Antibody substitutions against a helix-turn-helix XRE domain protein

The target is a bacterial helix-turn-helix XRE domain protein: MSGIRSPKELGEALRQKRKAKGLTQTAAGKPVNLVQSKISQIENGTLAIELSTLFRLLAALDLELVVQPRQKHEIKGDEW

The starting antibody Fv, numbered sequentially along each chain, is: VH: QITLKESGPTLVKPTQTLTLTCTVSGFSLTDYDVHWIRQPPGKALEWLGVIDDDGDTAYNAAFMSRLTITKDNSKNQVVLTMNNMDPVDTATYYCARTGDDDQTLEYWGQGTLVTVSS VL: DIQMTQSPSSLSASVGDRVTITCKASQDIIDILAWYQQKPGKAPKLLIYDASTRETGVPDRFSGSGYGTDFTFTISSLQPEDIATYFCQQYYSYRHTFGQGTKLEIK

This is the structural model for those sequences.
């Protein structure tokens, strides 16, 4: 799996981990003081959040960030 | 106005497959989860499963082997399919939508009674 | 799955009485619990969510409390129209579960 390159991709990863833990969005938000609708917006990539909030949410979901060099990937359908 | 309405057969025979359709109005299936719940006459509510805004499903473990929930966002329909019906599956079947700020079951259909008998 | 144990199974009380129903979760669900009222032949109606928050339009006589595993639903002064079955429900897990219900009757 390539690295996460957008809020939408990050939101999808958070959603998948939350579902793997069996949690509702309400339950995932309680430890970090976010209501269900905010969790939904984060998971859809449509809410800007502070970095401190993101790290608390990552910790609550047993996740961490790894920063790595951006990989180039083959562009499908292009001949240039 | 948010509405949900269950439709489908009210009588099925044992071993047959039940198909119920929940038709929704006043909201988009791409924004909200829809749940199926049933209630045998005079008994407790039983959660059957959910299909979320992304189309992912989860099911009550007791029903996983014979239960499928699907949806068609463009038709505003959520479909419950339950195989191998038995008389103990006689119940009122409801679909319900979650609330705006929580995942309670805030909006319920009126329910449809399905009788399973020979 | 998270089991919800509700008690009592049935209850008979007089108009004006204080009624208390309890619900116990098999694991910590924080305050992520709802209470529903169901009248015969009708779909359930949400009364209380997040253990203690009344849904819009729900009379003040209905209240809830609790945190963790032990939850209480109270009707402060029973009215004739409160005859119904009451259910608790957890939504901590996306595999929701209900209590078995408490049938409330007026004696």
């Amino acid at each position: 799996m390539s690295g996460i390159r957008s809020p939408k991709e990050l939101g999808e990863a958070l959603r998948q981990k939350r579902k793997a833990k069996g949690l509702t969005q309400t339950a995932a938000g309680k430890p970090v003081n976010l209501v269900q609708s905010k969790i939904s917006q984060i998971e859809n990539g449509t809410l800007a959040i502070e970095l401190s909030t993101l790290f608390r949410l990552l910790a609550a979901l047993d996740l961490e960030l790894v920063v790595q060099p951006r990989q180039k990937h083959e562009i499908k359908g292009d001949e240039w | 106005q948010i509405t949900l309405k269950e439709s489908g057969p009210t009588l099925v025979k044992p071993t047959q497959t039940l198909t119920l359709t929940c038709t929704v109005s006043g909201f988009s299936l791409t924004d909200y989860d829809v749940h199926w719940i049933r209630q045998p006459p005079g008994k407790a509510l039983e959660w059957l499963g959910v299909i979320d805004d992304d189309g992912d499903t989860a099911y009550n473990a007791a029903f996983m082997s014979r239960l499928t929930i699907t949806k068609d966002n463009s038709k505003n329909q959520v479909v419950l399919t339950m195989n191998n019906m038995d008389p103990v599956d006689t119940a009122t079947y409801y679909c319900a939508r979650t609330g705006d700020d929580d995942q309670t079951l805030e909006y319920w259909g009126q329910g449809t009674l399905v009788t399973v008998s020979s | 799955d998270i089991q919800m144990t509700q008690s009592p199974s049935s209850l008979s009380a007089s108009v004006g009485d204080r009624v208390t129903i309890t619900c116990k979760a098999s694991q910590d669900i924080i305050d992520i619990l709802a209470w529903y009222q169901q009248k015969p032949g009708k779909a359930p109606k949400l009364l209380i969510y997040d253990a203690s928050t009344r849904e819009t339009g729900v009379p003040d006589r209905f209240s809830g409390s609790g945190y963790g595993t032990d939850f209480t639903f109270t009707i402060s002064s029973l009215q004739p129209e409160d005859i119904a079955t009451y259910f608790c429900q957890q939504y901590y897990s996306y595999r929701h579960t209900f209590g078995q219900g408490t049938k409330l009757e007026i004696k």

Every structure and binding outcome here is computed rather than measured.

The first candidate combines light-chain I32V and S93P. I32, in CDR-L1, rests against target T26, A27 and K30, while S93, in CDR-L3, grazes target G22 and T24. With both substitutions included, the binder is predicted to fall far short of the starting design, which remains the running best. No reliable binding arrangement emerges. Valine may leave a gap, or proline may distort its loop.

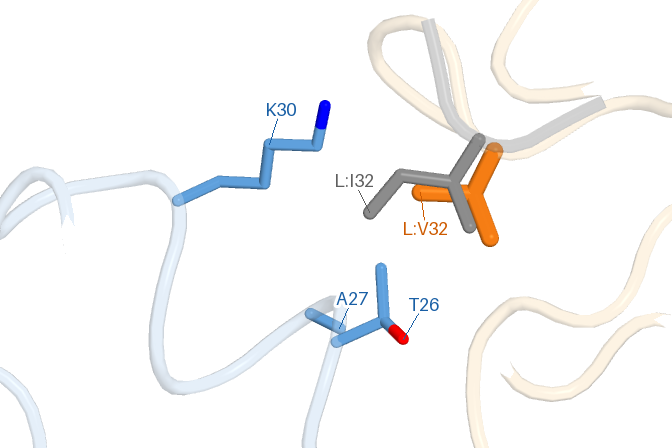
Light-chain I32V is overlaid on the earlier pose beside target T26, A27 and K30, with the old side chain gray, the new one orange and target residues blue. These views use one predicted model apiece and draw its polar contacts as dashes; some don't hold up in repeat predictions, and the text doesn't count them.

Next, heavy-chain D52E lengthens a CDR-H2 residue that forms a salt bridge with target K19, and light-chain I32Q replaces the isoleucine against target T26, A27 and K30. For predicted binding, the pair is very harmful. The antibody cannot be placed with confidence. Polar glutamine may suit this helix surface poorly, though the longer acid could also be responsible.

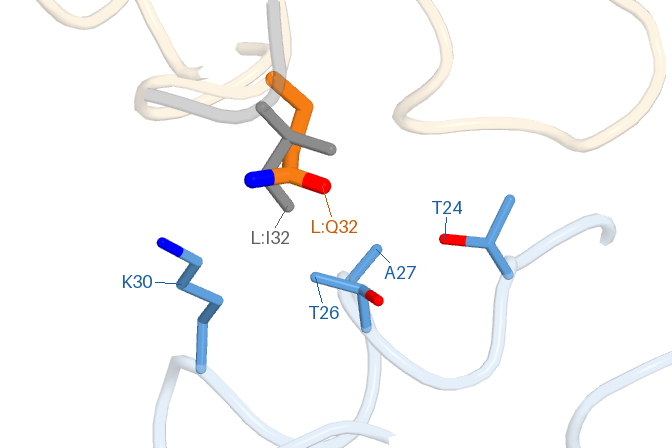
Light-chain I32Q is shown with target T24, T26, A27 and K30.

Light-chain Y92D replaces a CDR-L3 tyrosine that lies against target L23 and A27 and hydrogen-bonds through its backbone to target T24. Predicted binding trails that of the running best by a wide margin, with no dependable pose. A small, charged aspartate probably cannot replace the ring's nonpolar packing, which may also position the backbone for bonding.

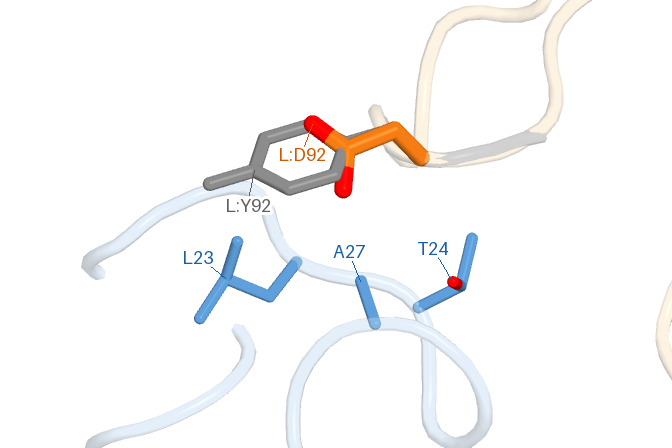
Light-chain Y92D is shown with target L23, T24 and A27.

Heavy-chain D102S removes a charge from CDR-H3, where the aspartate only brushes target T26 and Q36. With this substitution, the binder is expected to track the running best closely, and the starting design stays. Serine just reaches target Q36, suggesting that neither side chain contributes much.

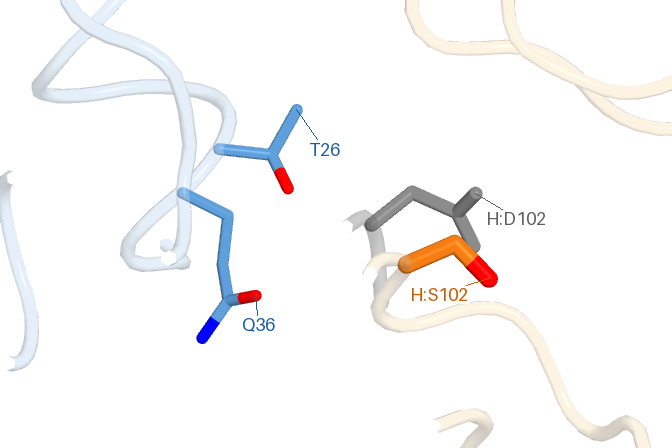
Heavy-chain D102S is shown with target T26 and Q36.

Heavy-chain D56E and Q103L come together. D56, in CDR-H2, pairs with target K19. Q103, in CDR-H3, contacts target T24, Q25 and Q36, with hydrogen bonds to T24, T26 and the backbone of Q25 and T26. For modelled binding, the combination is severely damaging, and the pose is uncertain. Leucine's side chain cannot form hydrogen bonds, a plausible cause, although D56E is not tested separately.

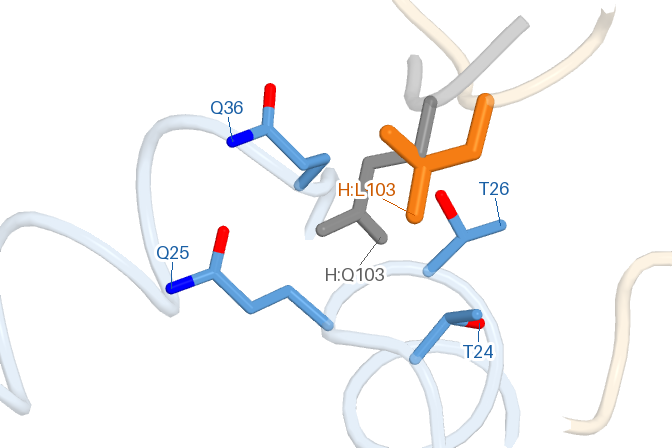
Heavy-chain Q103L is shown with target T24, Q25, T26 and Q36.

Another candidate carries light-chain D50E and Y91Q. D50, in CDR-L2, forms a salt bridge with target K30, while Y91, in CDR-L3, leans on target T26 and bonds through its backbone to target T24. Computed binding trails that of the running best. E50 keeps the bridge and Q91 the backbone bond, but the ring's packing is gone. Heavy-chain D56 also loses its bridge to target K19, and heavy-chain Q103 loses its contacts with target Q36 and the Q25 backbone, suggesting that a local change can loosen the other chain's fit.

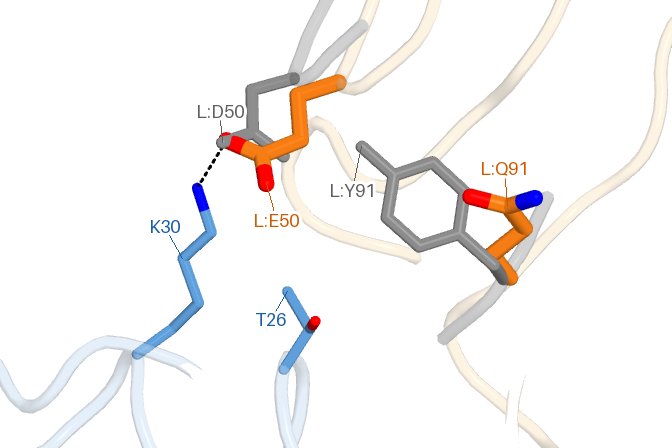
Light-chain D50E and Y91Q are shown with target T26 and K30.

Heavy-chain D102S now joins light-chain S93K. Both old residues make only glancing contact, the aspartate with target T26 and Q36 and the serine with target G22 and T24. With this pair, the binder is predicted to outbind the running best, and both substitutions carry forward. Heavy-chain S102 remains peripheral, but light-chain K93 hydrogen-bonds to the backbone of target K21. Since D102S alone changes little, the lysine probably supplies the gain.

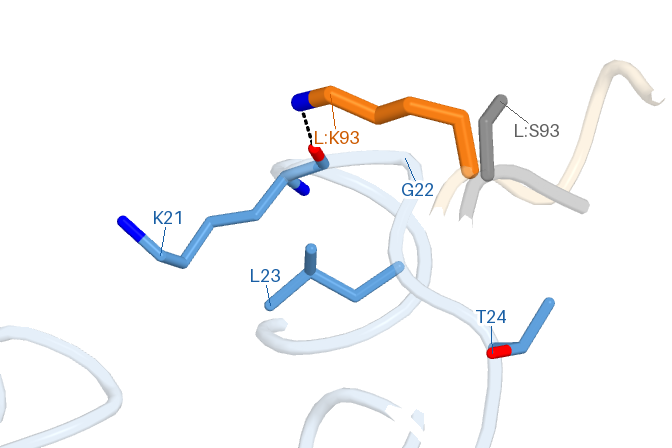
Light-chain S93K is shown with target K21, G22, L23 and T24.

Light-chain Y91K and Y94N replace two CDR-L3 rings. Y91 contacts target T24 and T26, and Y94 covers target G22, with a hydrogen bond between their backbones. The predicted effect on binding is very harmful, and no convincing complex emerges. Lost aromatic packing may be responsible, as may a lysine brought toward an already positive surface.

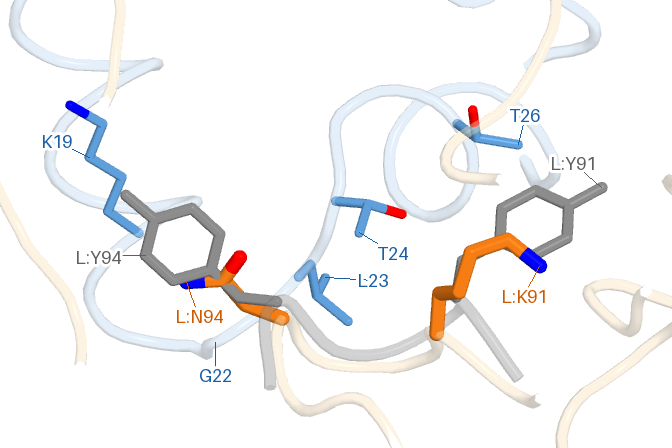
Light-chain Y94N and Y91K are overlaid on the earlier pose beside target K19, G22, L23, T24 and T26.

Heavy-chain D52E is next paired with light-chain K93P. In the running best, D52 bridges to target R15 and K19, and K93 bonds to the target K21 backbone. Modelled binding falls far behind, with no trustworthy placement. Proline restricts the backbone and could misalign the neighboring CDR-L3 contacts, but the glutamate's share is unknown.

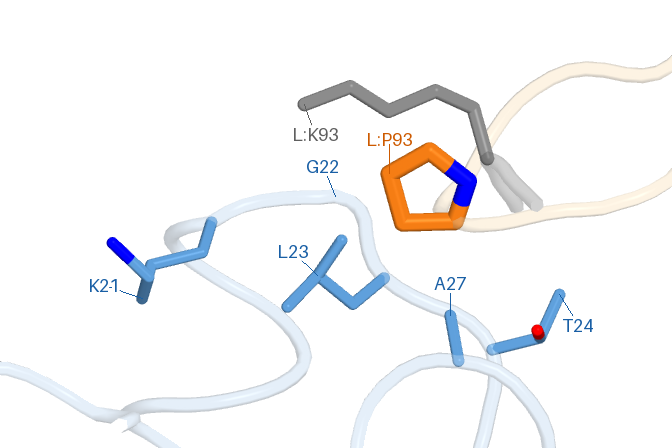
Light-chain K93P is overlaid on the earlier pose beside target K21, G22, L23, T24 and A27.

Heavy-chain T104A alters a CDR-H3 residue with no lasting target contact. With alanine here, the binder is predicted to underperform the running best badly. Alanine makes no consistent contact either, so the contacts do not explain the result. Threonine may help hold the loop in shape.

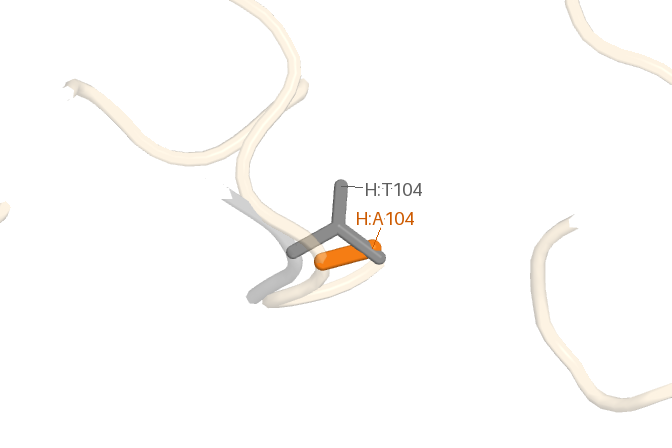
Heavy-chain T104A is shown, with no target residue near enough to draw.

Heavy-chain S102D restores aspartate where serine skims target T26 and Q36, while light-chain K93P replaces the lysine bonded to target K21. For computed binding, the pair is highly detrimental, and the pose is unresolved. This candidate differs from the starting design only by the proline, and the heavy-chain exchange matters little alone, so proline is the likely cause.

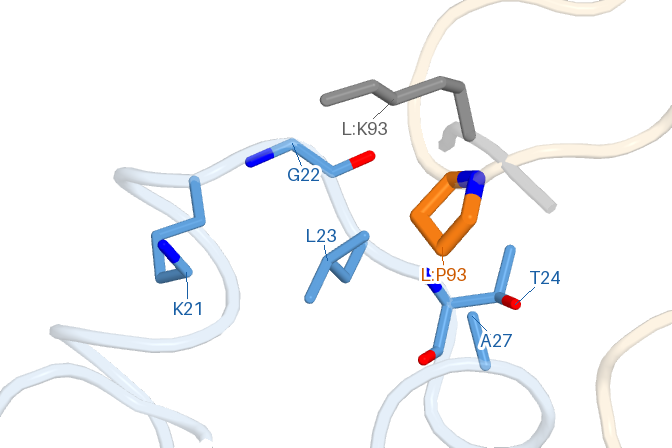
Light-chain K93P is laid onto the earlier pose with target K21, G22, L23, T24 and A27.

Heavy-chain D53W and light-chain Y94W introduce two tryptophans. D53, in CDR-H2, forms a salt bridge with target R15, and Y94 sits over target G22. Predicted binding lags far behind that of the running best, with no well-defined complex. The lost charge pair or the bulk of either new ring could explain this.

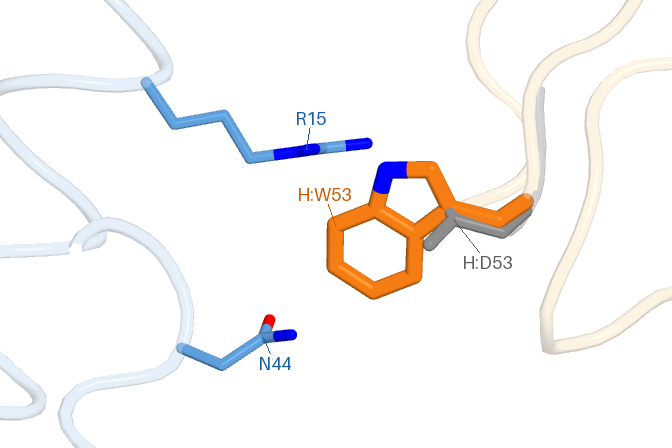
Heavy-chain D53W is overlaid on the earlier pose beside target R15 and N44.

Light-chain K93P and Y94Q change adjacent residues that bond to the backbone of target K21 and G22, respectively. With both included, the binder is expected to perform far below the running best. Its placement is unreliable, as with every candidate carrying this proline, so little can be inferred about the glutamine.

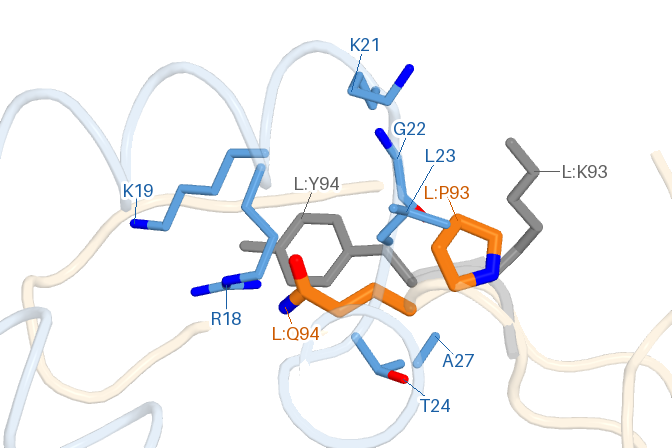
Light-chain Y94Q and K93P are overlaid on the earlier pose beside target R18, K19, K21, G22, L23, T24 and A27.

Heavy-chain D53S removes the acid paired with target R15, and light-chain Y91F takes the hydroxyl off the ring against target T26. For predicted binding, the combination is harmful. The antibody adopts a different pose, with heavy-chain S53 against target V35 and light-chain F91 just reaching target N44. Either the charge or the hydroxyl may help favor the original orientation.

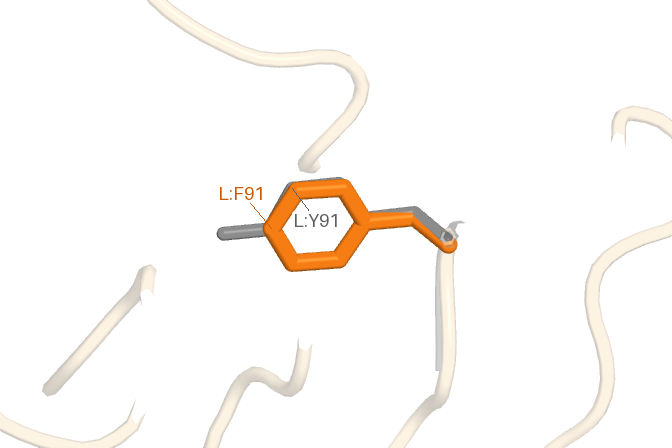
Light-chain Y91F is shown with the earlier binder laid onto the candidate's pose and no target residue near enough to draw.

Light-chain K93S and Y94R replace the lysine bonded to target K21 and the tyrosine over target G22. Predicted binding surpasses that of the running best, and both carry forward alongside heavy-chain D102S. S93 only grazes target G22 and T24, but R94 keeps the backbone bond to G22 and stretches along target K19, G22, L23 and T24. This broader packing apparently outweighs repulsion from nearby target R18 and K19. Only Y94R separates this candidate from the one with D102S alone, which points to arginine as the source of the gain.

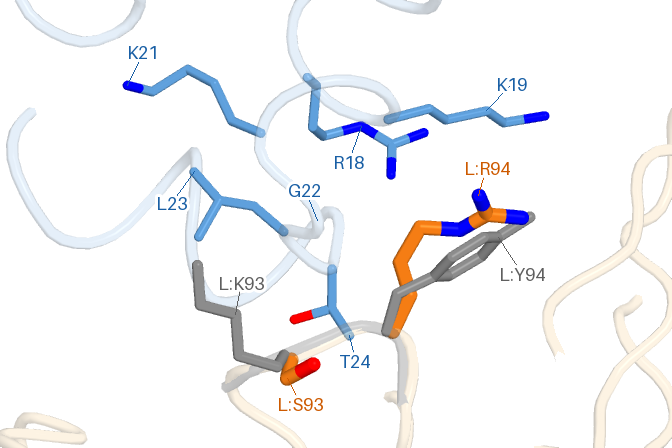
Light-chain Y94R and K93S are shown with target R18, K19, K21, G22, L23 and T24.

Heavy-chain Q103N shortens the amide side chain that contacts target T24, Q25, T26 and Q36. With asparagine here, the binder is predicted to outbind the running best, and it takes that place. N103 keeps the hydrogen bonds to target T26 and the Q25 and T26 backbone, nestles against T24 and T26, and adds a bond from its own backbone to T26. Heavy-chain D101 now meets target V35 and forms a backbone-to-backbone bond with target Q36. The shorter side chain probably lets CDR-H3 settle closer.

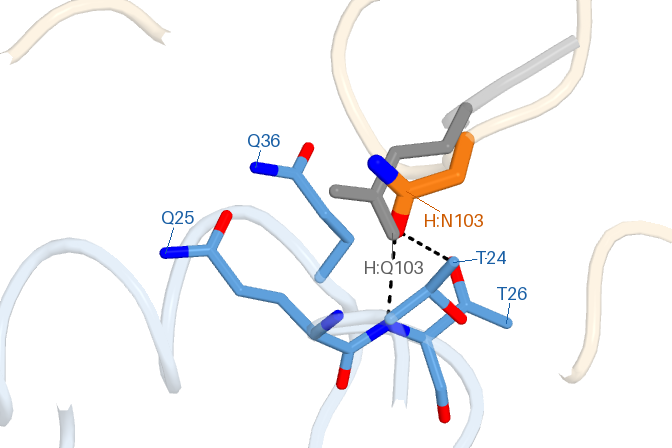
Heavy-chain Q103N is shown with target T24, Q25, T26 and Q36.

Heavy-chain N103Q and light-chain R94A replace the asparagine bonded to target Q25 and T26 and the arginine lying along target K19 and G22 to T24. For modelled binding, the pair is very harmful, and neither is kept. A94 retains only the backbone bond to target G22. Q103 still bonds to target Q25 and T26, but heavy-chain D101 loses its hold on target V35 and Q36. Losses in both loops likely outweigh a regained salt bridge between heavy-chain D53 and target R15.

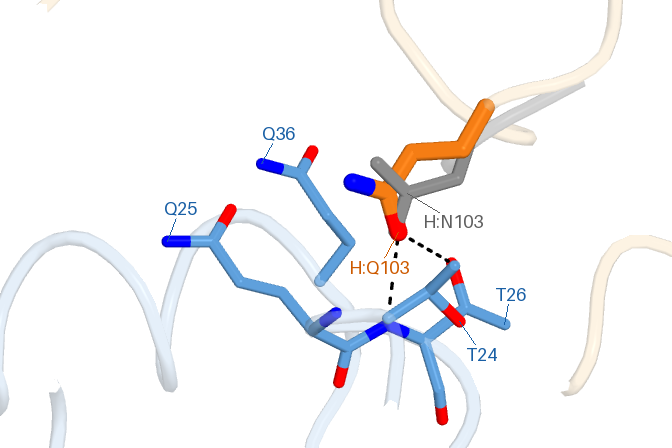
Heavy-chain N103Q is shown with target T24, Q25, T26 and Q36.

The overall best carries heavy-chain D102S and Q103N with light-chain Y94R. It is predicted to bind far better than the starting design, through a confidently modelled interface. Its sequence is: VH: QITLKESGPTLVKPTQTLTLTCTVSGFSLTDYDVHWIRQPPGKALEWLGVIDDDGDTAYNAAFMSRLTITKDNSKNQVVLTMNNMDPVDTATYYCARTGDDSNTLEYWGQGTLVTVSS VL: DIQMTQSPSSLSASVGDRVTITCKASQDIIDILAWYQQKPGKAPKLLIYDASTRETGVPDRFSGSGYGTDFTFTISSLQPEDIATYFCQQYYSRRHTFGQGTKLEIK

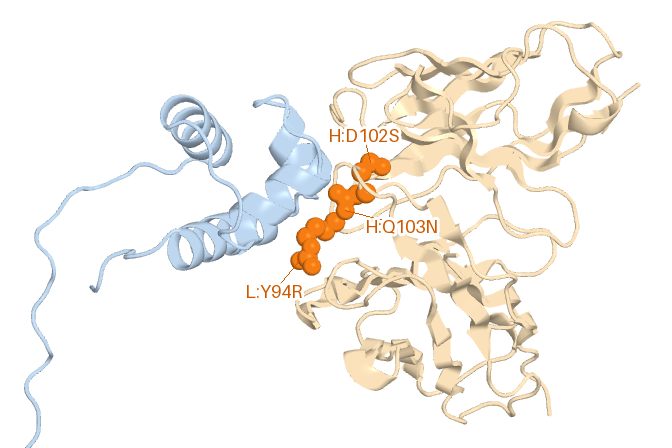
The whole final complex is shown with the target pale blue, the binder pale orange and the side chains that differ from the start as orange spheres.

The predictions favor a binder that meets this target's positive charges with aspartates: heavy-chain D52, D54 and D56 around target R15 and K19, and light-chain D31 and D50 at target K30. Light-chain I30, I32, Y91 and Y92 supply nonpolar and aromatic packing across target L23, T26, A27 and K30, while the CDR-L3 backbone bonds to target G22 and T24. Arginine is favored at light-chain 94, where a long side chain can follow the target's loop. Heavy-chain 103 prefers a short amide that bonds to target Q25 and T26 and appears to bring heavy-chain D101 against target V35, Q36 and S37.

Heavy-chain 102 accepts aspartate or serine, and light-chain 93 serine or lysine. The predictions argue against aspartate at light-chain 92, alanine at heavy-chain 104 and proline at light-chain 93. With less certainty, because the substitutions come in pairs, they also discourage lengthening the interface aspartates, replacing heavy-chain D53 or light-chain I32 or Y91, putting leucine at heavy-chain 103, and trimming light-chain 94 to alanine.